Interviewer: An arginine on a helix of our target, a bacterial RelE family toxin, sits ringed by side chains of the starting minibinder.

The target is: MSFEVKTTPHFEREAKILAKRYKSFKADMKDFIESLEKNPMQGDELSPGIRKIRLAIVSKGKGKSGGARVITYTICASESEGRVYLVDVYDKSDFSTVSVSILKKIISEQGIL

The starting binder is: NEAAEFEAQIRYLLTHPKLPAMERATLRNLLREVKAAAGDESEEAKALMAYVRRSLRSFVYIYIENQ

The predicted pose of the binder on its target:
């Protein structure tokens, strides 16, 4: 069973920033996406379907707790299939999580339904 | 005030010739949201402004500073 992983424009801008800052970030994100395809039910559920998941940035050297956070939104089409949208990513040392009300607004504006 | 500064920055970004259509739509939505929340001191409006500040920083980084 697998989930299709999709990006959003906001996520892509933030990911690009981190990729320039950390040489390992592209590889770290690839491994993370492969993990999501197999199991999107990771990390902390902030609201139904909205999760915050830890991502280790290998070149940062701080493990999962000291790395990045990824905000995801998961839509199940069936028990075994669905989509996972990458909504946001940030370095833990730079930013805190955007509020759930704002995350819901972003998700709505992306036309995800 | 902060709302006026964000509106000016958004309008400046909208003049950028290489913005994809989805990014232009995002900026227009942000402009609408900032205008609606101007002067609102609620926690919800404060969270919106914090998100706008961060989002505009990422636009500037991608489209202005890293051409």

What kind of evidence do we have?

Designer: Structures and binding outcomes alike are computer predictions, with outcomes based on a model's scoring of the interface rather than measurement. That arginine is Arg13, and the binder meets it with its second and third helices. Each design alters the parent, the best binder so far.

Interviewer: In the binder's second helix, Met22 rests against target Pro9. What does Met22 to Leu do?

Designer: It is predicted to improve binding, and this design becomes the parent. Leucine keeps Pro9 and also reaches target Gln110 and Gly111, so its branched shape may fit better. Binder Tyr51 gains a hydrogen bond to target Glu109.

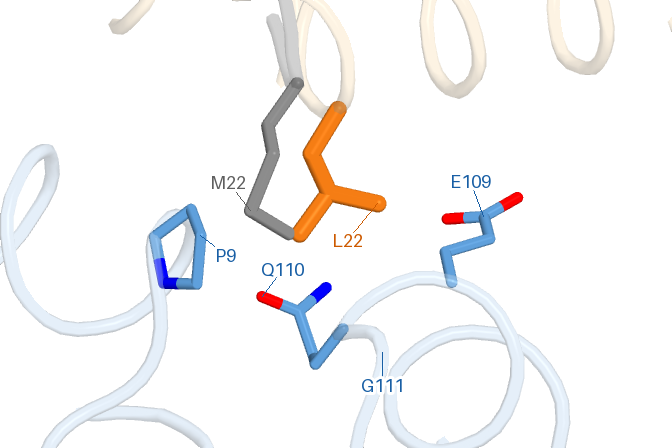
Met22 (gray) to Leu (orange), with target Pro9, Gln110 and Gly111 in blue. Dashes in these pictures mark polar contacts in a single prediction; a bond that most other predictions lack is treated as absent in the text.

Interviewer: Arg54, in the binder's third helix, forms salt bridges with target Glu14 and Asp88, hydrogen-bonds to the Val89 backbone and touches Phe95. What about Arg54 to Lys?

Designer: The calculation strongly disfavors it, and no reliable pose emerges. Lysine keeps the charge, but probably cannot engage several partners as arginine's broad guanidinium group does.

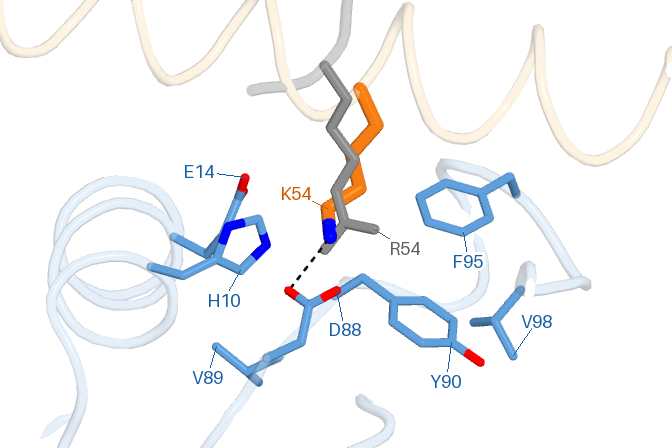
Arg54 to Lys, with target Glu14, Asp88, Val89 and Phe95.

Interviewer: And Leu48 to Val, in the same helix, where leucine leans on target Lys105?

Designer: That design is inferior by the score. Valine touches target Ile102 instead, and binder Leu22 loses target Gln110. The shorter side chain may be unable to reach Lys105.

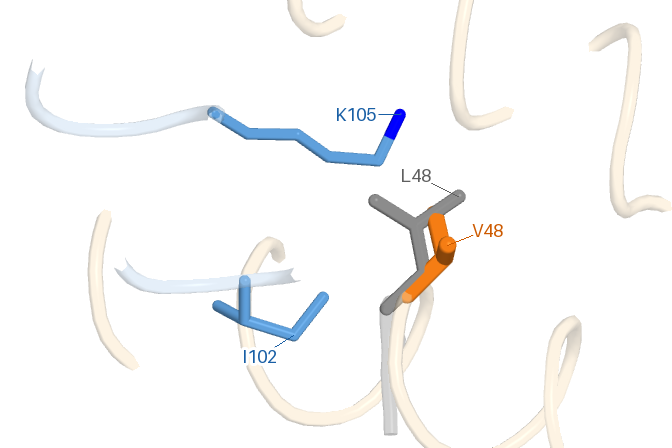
Leu48 to Val, beside target Ile102 and Lys105.

Interviewer: Back at the partner of target Glu14 and Asp88, how does Arg54 to Ala fare?

Designer: It is predicted to destabilize the complex greatly, leaving the binder's placement uncertain. A methyl group offers neither charge nor hydrogen bonds, so the arginine's network presumably disappears.

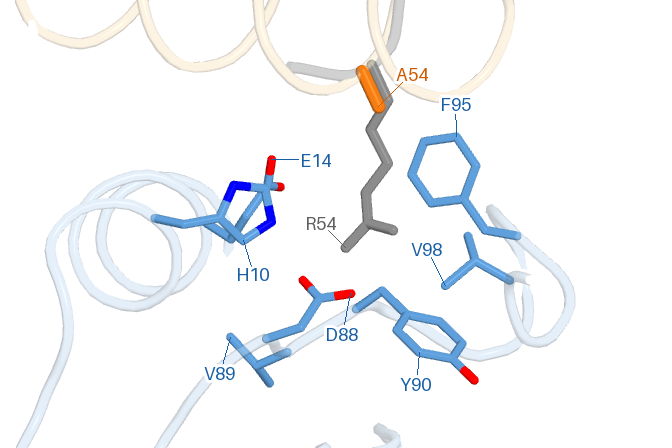
Arg54 to Ala, laid onto the parent's pose, with target Glu14, Asp88 and Phe95.

Interviewer: Asn29, in the binder's second helix, hydrogen-bonds to target Glu109. What comes of Asn29 to Gln?

Designer: By the score, it is far inferior. Glutamine lies against target Lys105, and the hydrogen bonds to Glu109 from this position and binder Tyr51 vanish. The extra carbon probably puts the amide out of register.

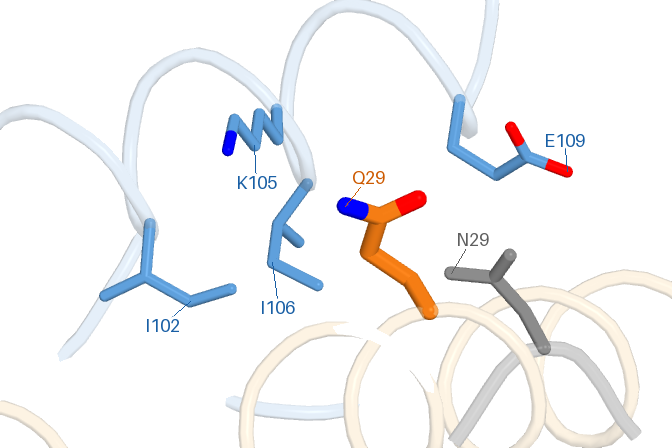
Asn29 to Gln, near target Lys105 and Glu109.

Interviewer: What about Asn29 to Ile, at that same contact with target Glu109?

Designer: This is predicted to impair binding, though less severely. Isoleucine touches target Lys105 and Glu109, but its side chain cannot hydrogen-bond. Both replacements suggest that a short polar group suits this spot.

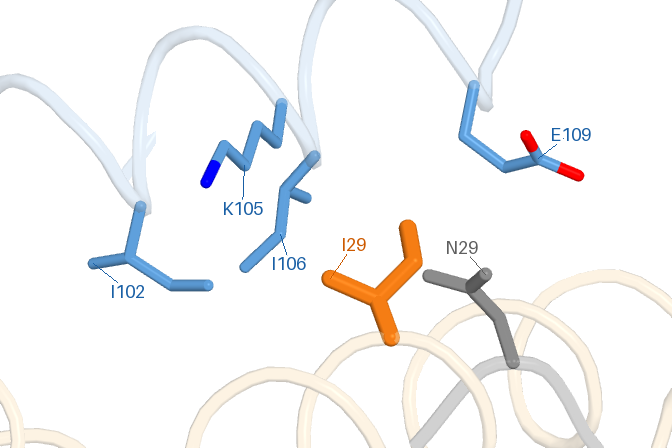
Asn29 to Ile, with target Ile102, Lys105 and Glu109.

Interviewer: Take Tyr51 to His with Tyr61 to Phe, in the third helix. Tyr51 covers target Ile102, Lys105 and Ile106 and bonds to Glu109, while Tyr61 meets target Ile17 and Lys20.

Designer: The pair is heavily disfavored by the calculation, with no trustworthy arrangement of the complex. The smaller, more polar histidine may cover the isoleucines poorly, but neither replacement is assessed alone.

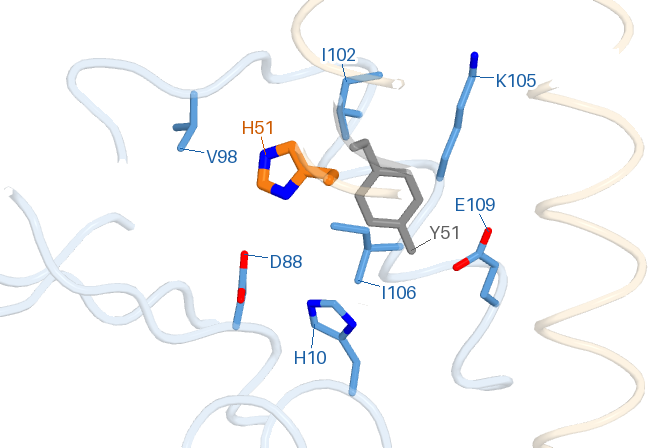
Tyr51 to His, with target Ile102, Lys105, Ile106 and Glu109.

Interviewer: Binder Glu23 pairs its charge with target Arg13, and binder Arg54 with target Glu14 and Asp88. What happens with Glu23 to Asp plus Arg54 to Val?

Designer: Binding is predicted to be greatly impaired, and the binder finds no dependable position. Given the other replacements of Arg54, losing it could suffice, so the aspartate's effect remains unknown.

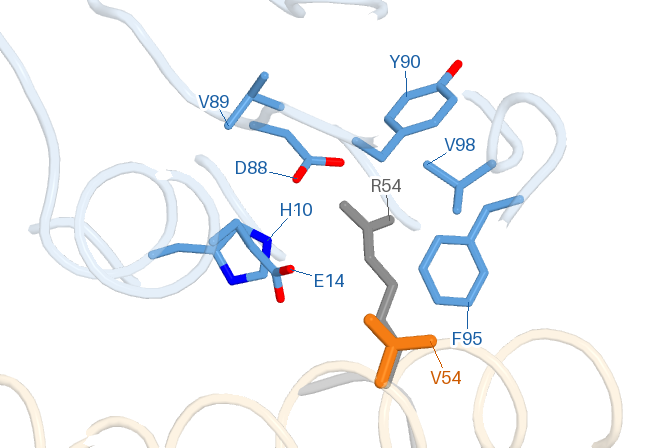
Arg54 to Val, overlaid on the parent's pose, with target Glu14, Asp88 and Phe95.

Interviewer: How about Leu48 to Phe, where leucine contacts target Lys105?

Designer: The score is essentially unchanged, and the parent stays. The ring keeps Lys105 and adds target Ile102, while binder Tyr51 and Ser55 lose hydrogen bonds to the target. Gains and losses may cancel.

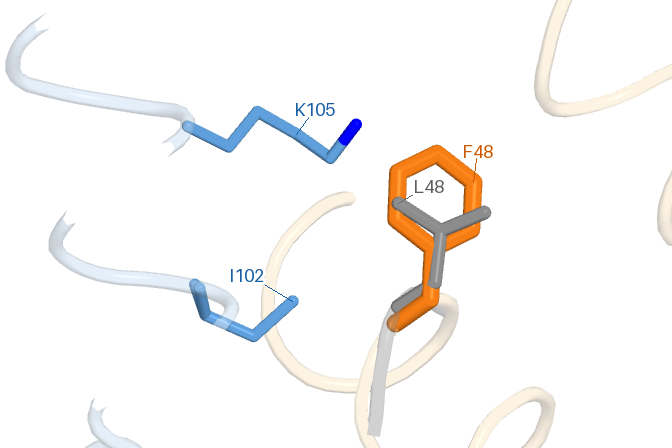
Leu48 to Phe, beside target Ile102 and Lys105.

Interviewer: Phe59, in the binder's third helix, lies against target Arg13. What does Phe59 to Met give?

Designer: It is predicted to destabilize the complex. Methionine still touches Arg13, so the contacts alone don't explain this. An aromatic face may suit the arginine's flat, positive group better than a flexible chain does.

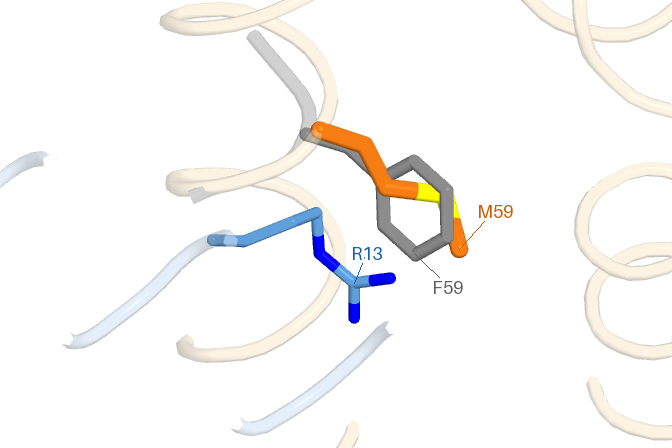
Phe59 to Met, next to target Arg13.

Interviewer: Consider Tyr51 to Lys with Phe59 to Glu. The tyrosine sits on target Ile102 and Ile106, the phenylalanine on target Arg13.

Designer: That design is far inferior by the score, and its contacts cannot be read reliably. Trading both rings for charged chains probably sacrifices packing, though their shares can't be separated.

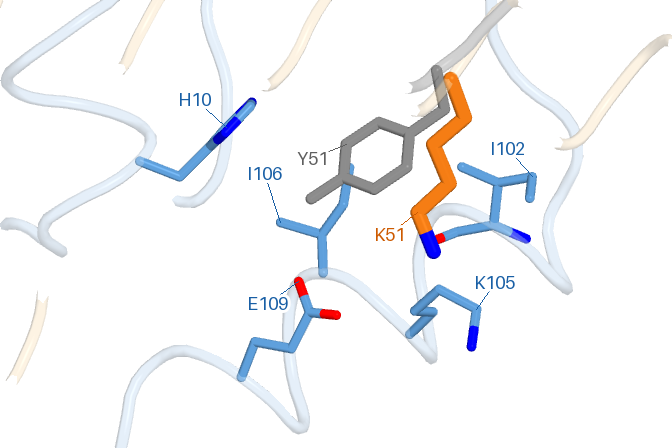
Tyr51 to Lys, placed on the parent's pose, with target Ile102, Lys105 and Ile106.

Interviewer: Along that helix, binder Ser58 hydrogen-bonds to target Arg13, and binder Ile62 touches target Arg13 and Lys16. What of Ser58 to Trp with Ile62 to Tyr?

Designer: Together they are predicted to impair binding severely. No convincing pose results. Both add bulk, so crowding around Arg13 is plausible, from either or both.

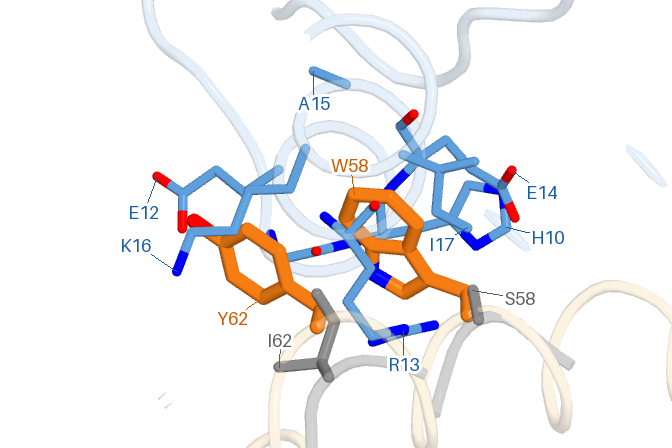
Ser58 to Trp and Ile62 to Tyr, laid onto the parent's pose, with target Arg13, Glu14 and Lys16.

Interviewer: Next is Glu33 to Asp with Ala47 to Glu. Glu33, in the second helix, forms a salt bridge with target Lys105, while Ala47, in the third, only grazes target Ile102.

Designer: The calculation favors this pair, and both replacements pass into the parent. Asp33 keeps the salt bridge, despite lying near the like charge of target Glu109, and Glu47 hydrogen-bonds to Ser99 in a target loop. That new bond may help, but either replacement could be responsible.

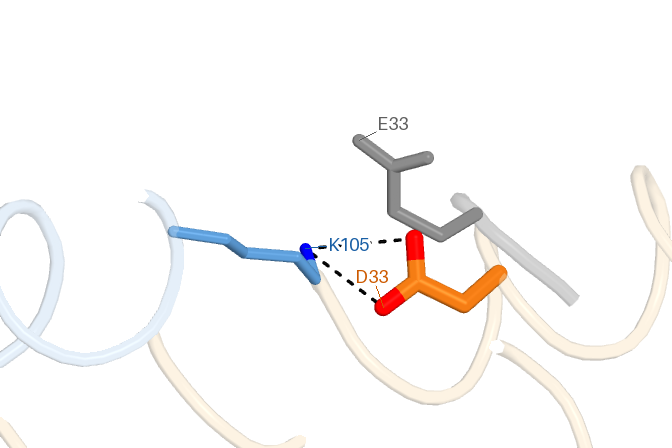
Glu33 to Asp, with target Lys105.

Interviewer: On this parent, how does Tyr51 to His with Tyr61 to Phe fare? Tyr51 has its earlier partners, and Tyr61 touches target Lys16, Ile17 and Lys20.

Designer: Again the pair is predicted to destabilize the complex greatly, and the pose is unresolved. At least one tyrosine seems to supply something the new parent cannot make up for.

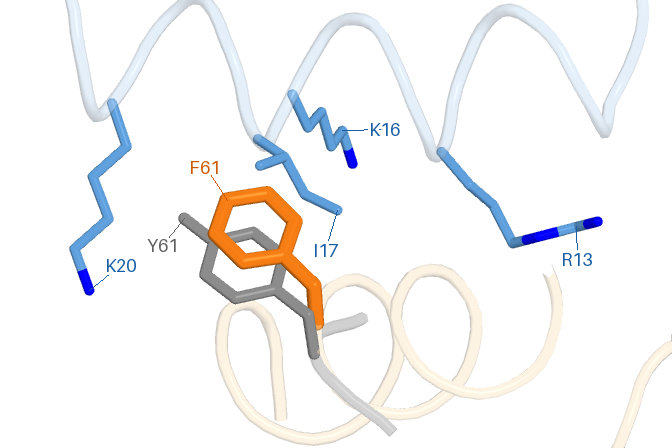
Tyr61 to Phe, overlaid on the parent's pose, with target Lys16, Ile17 and Lys20.

Interviewer: And Glu47 to Gln, at the hydrogen bond to target Ser99?

Designer: The calculation has no real preference, so Glu47 stays. Glutamine only brushes Ser99, which suggests that neither the charge nor that bond matters much here.

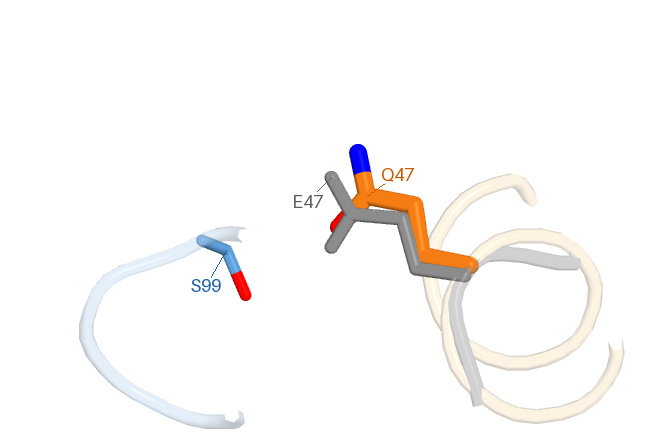
Glu47 to Gln, near target Ser99.

Interviewer: What about Ile62 to Val, where isoleucine meets target Arg13 and Lys16?

Designer: It is superior by the score and is kept. Valine holds both contacts, binder Glu23 now nestles against target Pro9 and Arg13, and binder Tyr51 loses its bond to target Glu109. A smaller side chain may let the helices settle around Arg13, though the contacts give no clear answer.

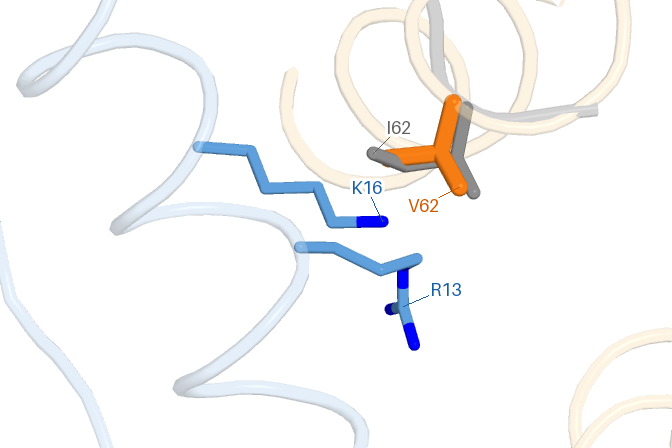
Ile62 to Val, beside target Arg13 and Lys16.

Interviewer: Which design comes out best overall?

Designer: That one, carrying Met22 to Leu, Glu33 to Asp, Ala47 to Glu and Ile62 to Val. It is far superior to the start by the score, with a confidently predicted interface.

Its sequence is: NEAAEFEAQIRYLLTHPKLPALERATLRNLLRDVKAAAGDESEEAKELMAYVRRSLRSFVYVYIENQ

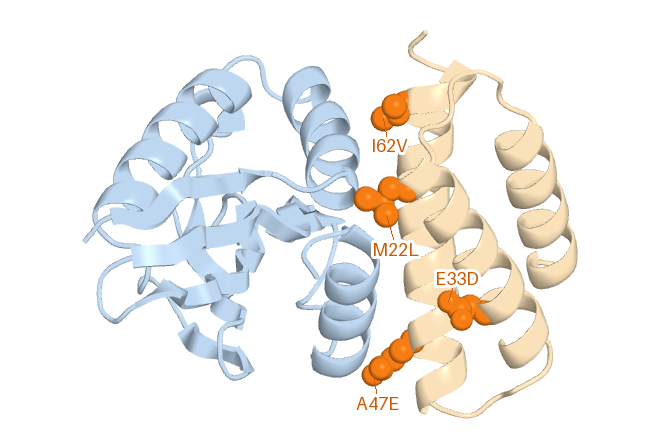
The final complex, with the target pale blue, the binder pale orange and side chains changed from the start as orange spheres.

Interviewer: So what does this target want from a binder?

Designer: The predictions favor arginine at binder position 54, joining target Glu14, Asp88 and the Val89 backbone, and asparagine at 29 for target Glu109. Around target Arg13, they favor phenylalanine at 59 and compact valine at 62, alongside binder Glu23, Ser55 and Ser58. Tyrosines at 51 and 61 cover the target's isoleucines, though the evidence for them comes from paired replacements.

Leucine suits binder position 22, and leucine or phenylalanine suits 48. Aspartate at 33, facing target Lys105, is favored together with glutamate at 47, where glutamine does about as well. The calculation argues against replacing binder Arg54, even with lysine, lengthening Asn29 or making it nonpolar, shortening Leu48, putting charges at both 51 and 59, and placing large rings at both 58 and 62.